How does a small protein grip a surface that offers both greasy side chains and the polar backbone of a strand? One calls for nonpolar groups of matching shape, the other for well-placed hydrogen bonds. That is the problem posed by this site on NmrA-like family domain-containing protein 1 from Rotaria socialis.

The target sequence: MKPVIVVVGATDQQGGSVINALINSNKWTVRGLSRNISSEGSQKLIANGVQIISCNIDCFDECVEAFKDAYGVFAMTNYWECGMTKEYEQGMNMVNAAKQQGVRHFIWSSLPDTKAISTVV

The starting 86-residue minibinder: QSIEEIRKELDEIARFSEDPNAKPEEVYEKMASFYRKRGDKRQLHQLEAVFSALKQVGFKRLEPLPYTITKDGKAYLVFSAILPPQ

In silico complex, binder last:
């Protein structure tokens, strides 16, 4: 069974690019997080065979459930950019949930969008 | 500061993190110092917030990953924190 990588912010541009890269490598089971699974972005990913689950990262218990059996968590700052106090609380929720669920790798990216990624040398 | 100089500085941080004797706190401080010297307050704040959370849970290792530098010289770090086994 392929190890699970959770992608926080699955429906933003960076999240979508990360998910596509993980799927194309064929080495990972991808679990995308969205606050609204009914959104067009979430439904598009689901139609492409990506597992999407609802998660509000302001809620610790939801983070714990979302990270169940995860090998790694990929977290992006665009999902976190809701204010300095909120960024700290959301980070604590995710890191504490990752520790509780035995996540081995917590990957943090400060990239603002996929356009910045495509200009990387 | 030129993009080449920025890349060299970040590569030195990555090389430091590959040393098995490098302590996670030292890797963090090099990343924080990089942002602080450049006046990148938003990136520094985000890094401090994440590291504070990781420090509380007791991570084992901090590995800088491939970073991004935009054409205007803005650098965006990516890192992997390795958490202890259950």
């Amino acid at each position: 069974m392929k190890p699970v990588i959770v992608v926080v912010g699955a429906t933003d541009q960076q999240g979508g690019s990360v998910i596509n890269a993980l799927i194309n490598s064929n080495k990972w089971t991808v679990r995308g997080l969205s606050r609204n699974i009914s959104s067009e972005g979430s439904q598009k990913l689901i139609a492409n065979g990506v597992q999407i689950i609802s998660c509000n990262i302001d809620c610790f218990d939801e983070c714990v459930e979302a990270f169940k059996d995860a090998y790694g968590v990929f977290a992006m700052t665009n999902y976190w950019e809701c204010g300095m106090t909120k960024e700290y609380e959301q980070g604590m929720n995710m890191v504490n949930a990752a520790k509780q669920q035995g996540v081995r790798h917590f990957i943090w990216s400060s990239l603002p969008d996929t356009k910045a990624i495509s200009t990387v040398v | 500061q030129s993009i080449e100089e920025i890349r060299k500085e970040l590569d030195e941080i990555a090389r430091f993190s590959e040393d098995p004797n490098a302590k996670p706190e030292e890797v963090y401080e090099k990343m924080a110092s990089f942002y602080r010297k450049r006046g990148d307050k938003r990136q520094l704040h985000q890094l401090e917030a994440v590291f504070s959370a990781l420090k509380q849970v007791g991570f084992k290792r901090l590995e800088p990953l491939p970073y991004t530098i935009t054409k205007d010289g803005k650098a965006y770090l990516v890192f992997s924190a390795i958490l202890p086994p259950q």

The binder meets the site mainly with its third helix and second strand. All structures here are predictions, and every binding effect is computed from them, not measured. Each design makes a few swaps in the parent sequence, the best so far, and is compared with it.

What does V50R+A53L+V78Y do? In the binder's helix, V50 touches target W80 and W108, and A53 meets target M92 and V95; on the strand, V78 contacts target S109 and L111. Computed binding goes down, and no reliable complex emerges. Three larger side chains, one charged, may crowd the interface.

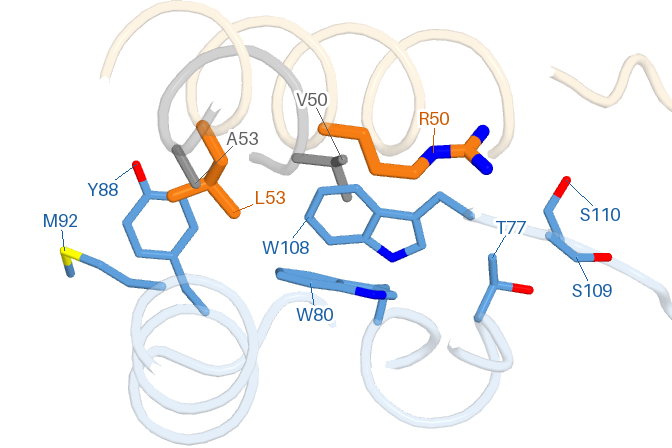
A53L and V50R near target W80, M92 and W108, with old side chains gray, new ones orange and target residues blue. Here and below, any dashes link polar atoms that lie close in one sampled model; the text counts only contacts that most of the models share.

How about V50N+F79Y+L83V? Besides V50, this changes F79, which lies against target W108 and pairs with its backbone, and loop residue L83, which touches target A98 and V103. The combination is predicted to be harmful, leaving the binder's placement uncertain. Polar asparagine may be a poor neighbor for the target's tryptophans.

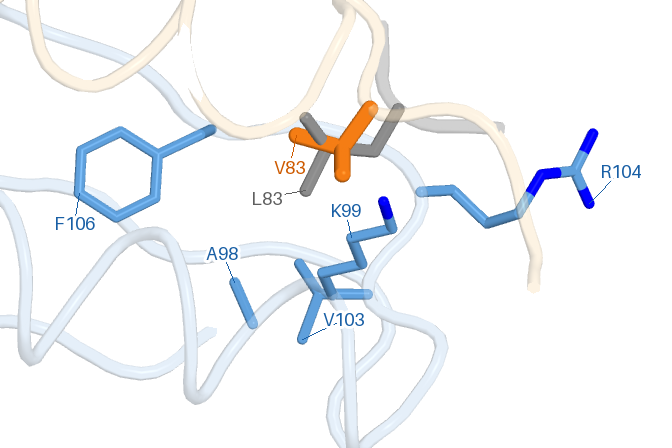
L83V with target A98, V103 and R104.

What happens with A53I+L83F, which enlarges the side chains facing target M92 and A98? The pair is predicted to be harmless, and the parent sequence stays. I53 additionally reaches target Y88 and G91, while F83 shifts to target K99 and F106. Binder A49 and V57 lose packing, perhaps canceling the gains.

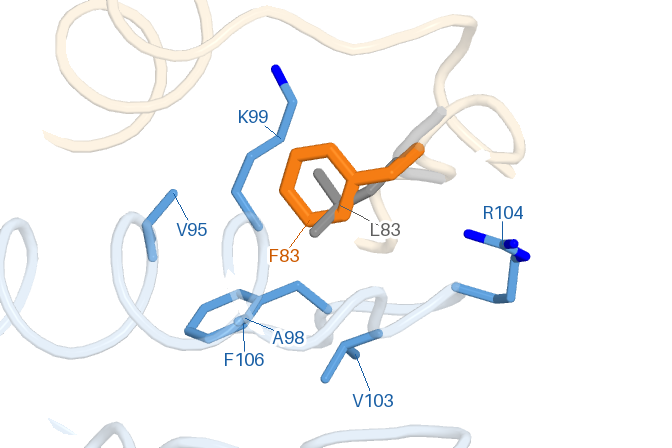
L83F among target A98, K99 and F106.

What comes of S52L+A81K? Helix residue S52 grazes target Y88, and strand residue A81 pairs with the backbone of target F106. Computed binding drops sharply, with no dependable arrangement of the chains. A long, charged lysine may not fit beside the paired strands.

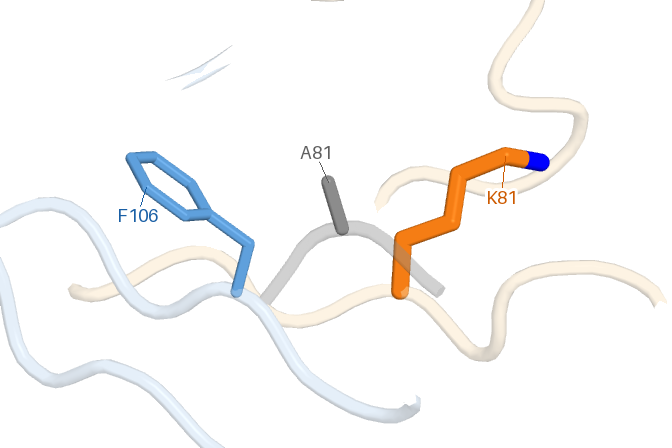
A81K beside target F106.

And R7L+V78F+A81V? R7, in the first helix, only brushes target V121, while V78 and A81 line the target's strand. This is predicted to diminish binding greatly, and the complex cannot be placed with confidence. Extra bulk along the strand is again a suspect.

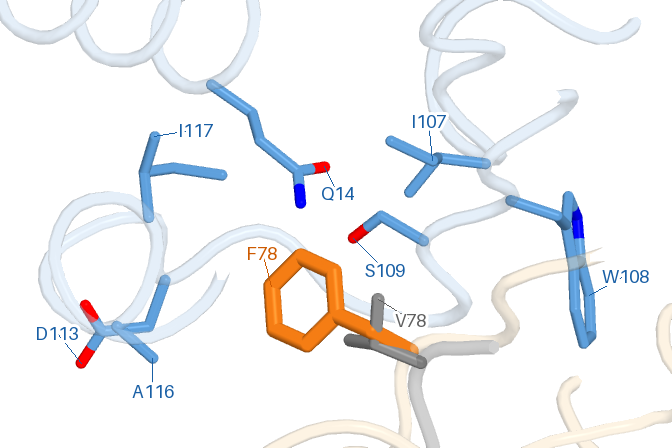
V78F near target I107, S109 and A116.

How does Q46I+Y67M+Y76R fare? Helix residue Q46 touches target T77 and hydrogen-bonds to target E87. Y67, in the first strand, has no stable partner, and Y76, in the second, covers target S110, L111 and P112. Computed binding falls. I46 adds contact with the target's tryptophans but cannot make the hydrogen bond, and R76 retains only target L111, losses that may outweigh the new packing.

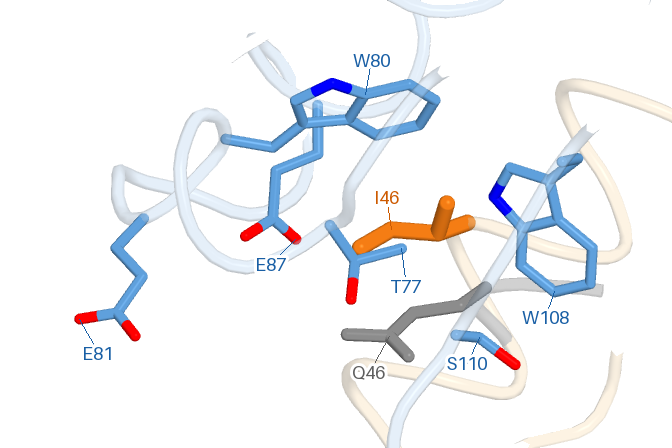
Q46I with target T77, W80, E87 and W108.

What about E25I+K60L+I82T? E25 in the second helix and K60 in the first strand make no lasting target contact, while I82 rests on target H105. The trio is predicted to boost binding greatly and becomes the parent sequence. T82 still touches that histidine, I25 and L60 stay off the interface, and binder S80 loses a hydrogen bond. These contacts do not explain the gain.

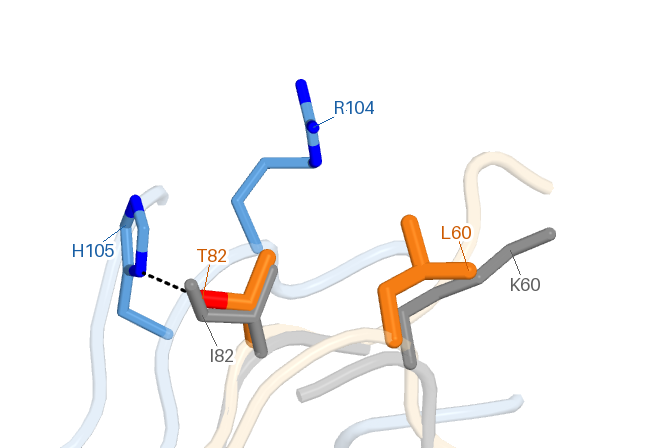
I82T and K60L, with target R104 and H105.

Where does H45D+Q46F+T68D lead? Helix residues H45 and Q46 contact target M84 and T77, and T68, in the first strand, touches target L111. It is predicted to be very harmful, with no trustworthy binding geometry. Aspartate near target E87 could be repelled, and phenylalanine could be too bulky.

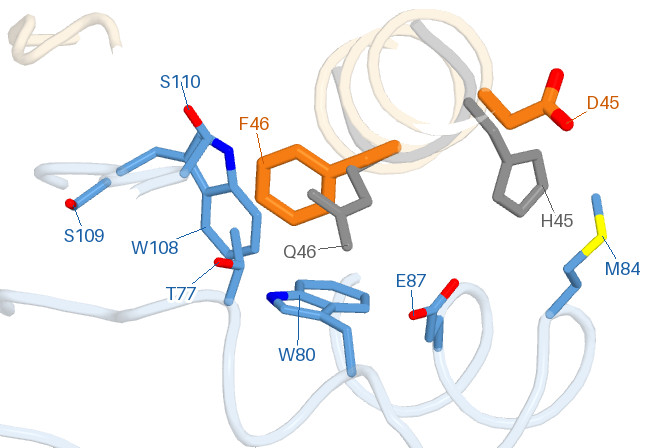
Q46F and H45D, overlaid on the earlier design's pose, near target T77, M84 and E87.

What is the effect of R7E+H45Q+A81S? The old residues skim target V121, touch target M84 and pair with target F106, respectively. Computed binding goes down. S81 adds a hydrogen bond to the backbone of target F106, but the binder shifts, E7 and Q45 find no steady partners, and packing against target Y88, V95 and L111 is reduced. That probably costs more than the bond returns.

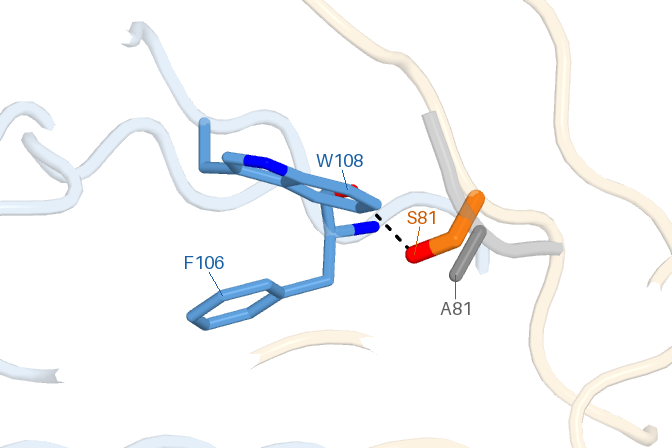
A81S next to target F106 and W108.

What does H45R+T68E bring, replacing the residues against target M84 and L111? It is predicted to diminish binding. Both contacts survive, and R45 even forms a salt bridge with target E87, so the contacts offer no clear cause. An exposed ion pair often earns little, since both charges must shed water.

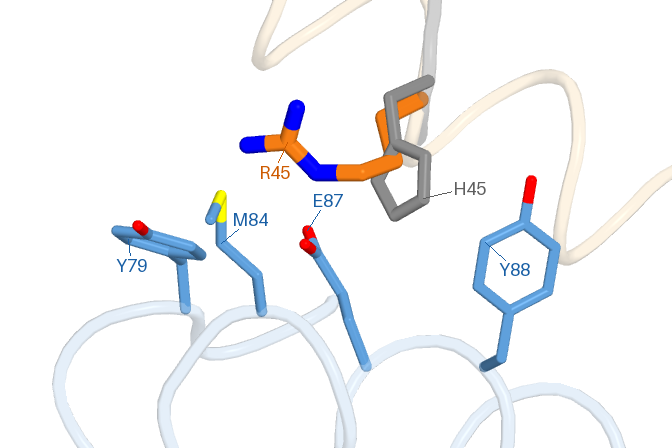
H45R with target M84, E87 and Y88.

How do the strands take I69K+Y76V+V78I? I69 lightly touches target V120 and V121, Y76 spans target S110 through P112, and V78 meets target S109. Computed binding falls steeply. I78 gains target V120 and K69 grazes target D113, but V76 keeps only target L111, which binder T68 no longer touches. As with Y76R, losing the ring's broad coverage may matter.

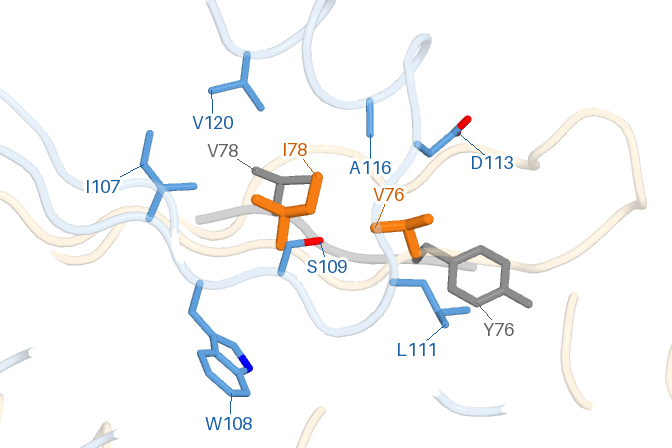
V78I and Y76V near target S109, L111 and V120.

What about P66A+T68E, both in the first strand? P66 has no regular target partner, and T68 lies against target L111. The pair is predicted to be helpful and is carried forward as the parent sequence. A66 skims target T119 and V120, E68 keeps target L111, and binder V78 regains it. Removing proline may let the strand settle. The shared T68E also casts suspicion on H45R in the earlier pair, though none of these swaps is tested alone.

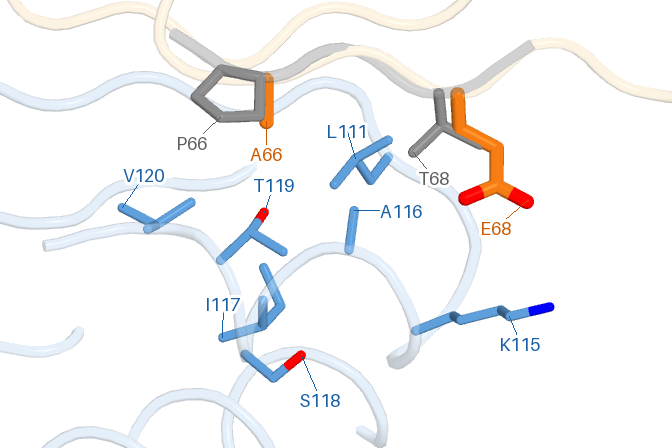
T68E and P66A near target L111, T119 and V120.

What follows from Q46Y+F79D? Q46 sits against target T77, and F79 against target W108. Predicted binding plunges, and no convincing complex forms. Aspartate would put a charge where a ring met tryptophan, and tyrosine may crowd the helix.

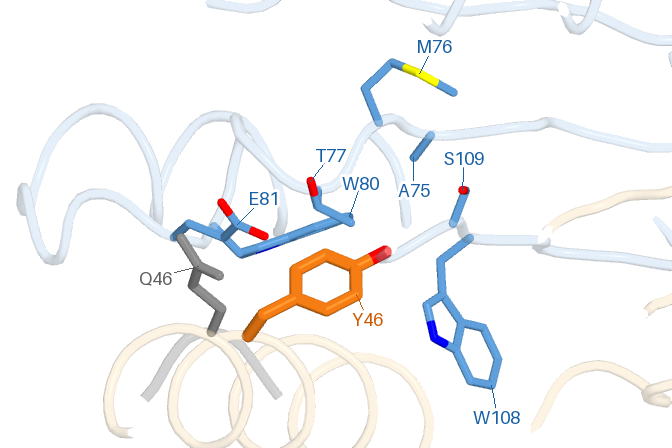
Q46Y among target T77, W80 and W108.

How does V50L+Q56D+L77F compare? V50 touches the target's two tryptophans, helix residue Q56 brushes target M92, and L77 hydrogen-bonds through its backbone to target S110. The design is predicted to be harmful. Each replacement keeps those contacts, but binder H45 loses target E87 and Y88, suggesting that the helix sits slightly differently.

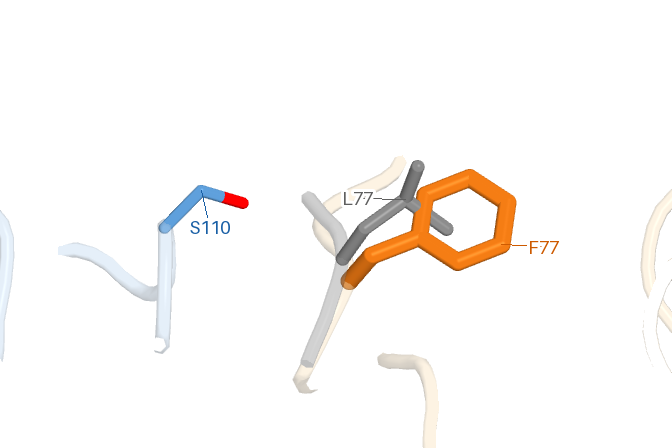
L77F beside target S110.

What does E48D+F79Y+Q86K change? Helix residue E48 grazes target Y88, F79 lies on target W108, and terminal Q86 touches target G102 and hydrogen-bonds to the backbone of target Q100. Computed binding holds about level, so the parent sequence stays. K86 loses that bond, while Y79 preserves the pairing and packing. Tyrosine's apparent fit here points to V50N or L83V as the trouble in its earlier appearance.

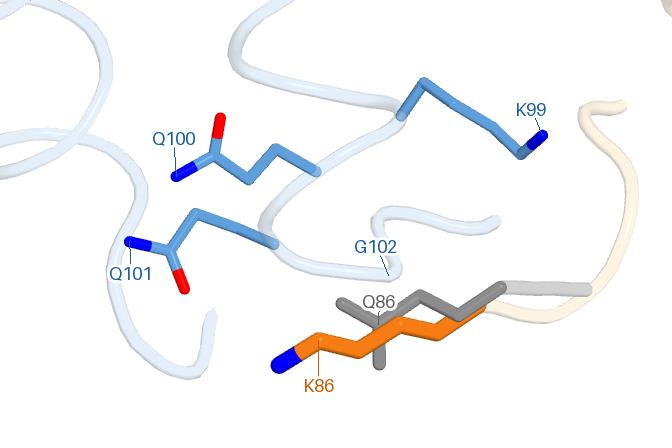
Q86K near target Q100 and G102.

And E48Y+A53L+L83A? E48 is at the fringe of target Y88, A53 faces target M92 and V95, and L83 touches target A98. The set is predicted to diminish binding severely. L53 adds target W80 and Y88, but Y48 finds no stable partner, A83 keeps only hydrogen bonds, and binder H45 loses target M84, E87 and Y88. Since isoleucine at 53 appeared tolerable, leucine's shape or the other swaps are likelier causes than size alone.

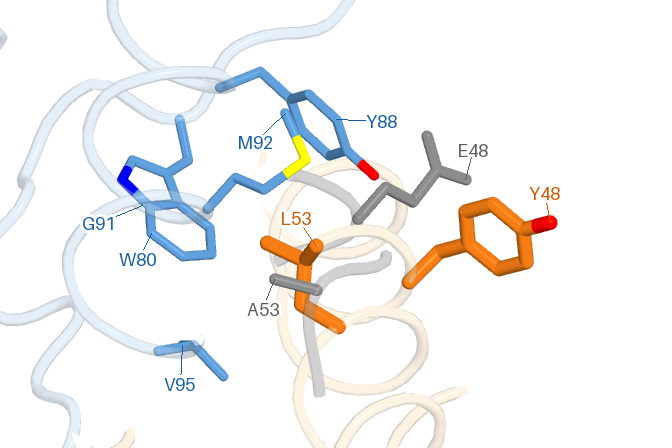
A53L and E48Y with target W80, Y88, M92 and V95.

The best design overall carries E25I+K60L+P66A+T68E+I82T. It has a confidently modeled interface and far better predicted binding than the start.

Its sequence: QSIEEIRKELDEIARFSEDPNAKPIEVYEKMASFYRKRGDKRQLHQLEAVFSALKQVGFLRLEPLAYEITKDGKAYLVFSATLPPQ

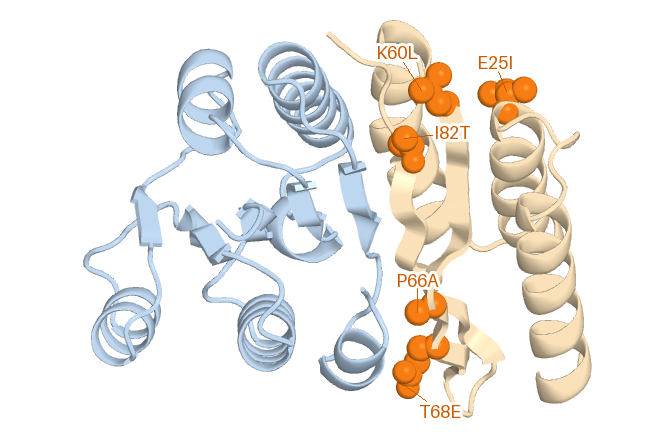
The final complex, with the target pale blue, the binder pale orange and side chains that differ from the start as orange spheres.

The predictions favor a binder that pairs its strand with the target's backbone, using binder residues 77, 79, 81 and 83 against target S110, W108, F106 and R104. Along that stretch they favor tyrosine at 76 over target L111 and P112, compact valine at 78, an aromatic ring at 79 against target W108, alanine at 81 and a sizable nonpolar residue at 83. On the binder's helix, they favor valine at 50 against target W80 and W108, nonpolar residues at 53, 54 and 57 around target V95, and polar H45 and Q46 near target M84, E87 and T77.

Designs with charge at binder positions 50, 79 or 81, larger side chains at 78 or 81, or rings at 46 all lose computed binding, although swaps made together leave individual blame uncertain. The predicted gains come from changes at the margins or away from the interface, with the central helix and strand contacts preserved.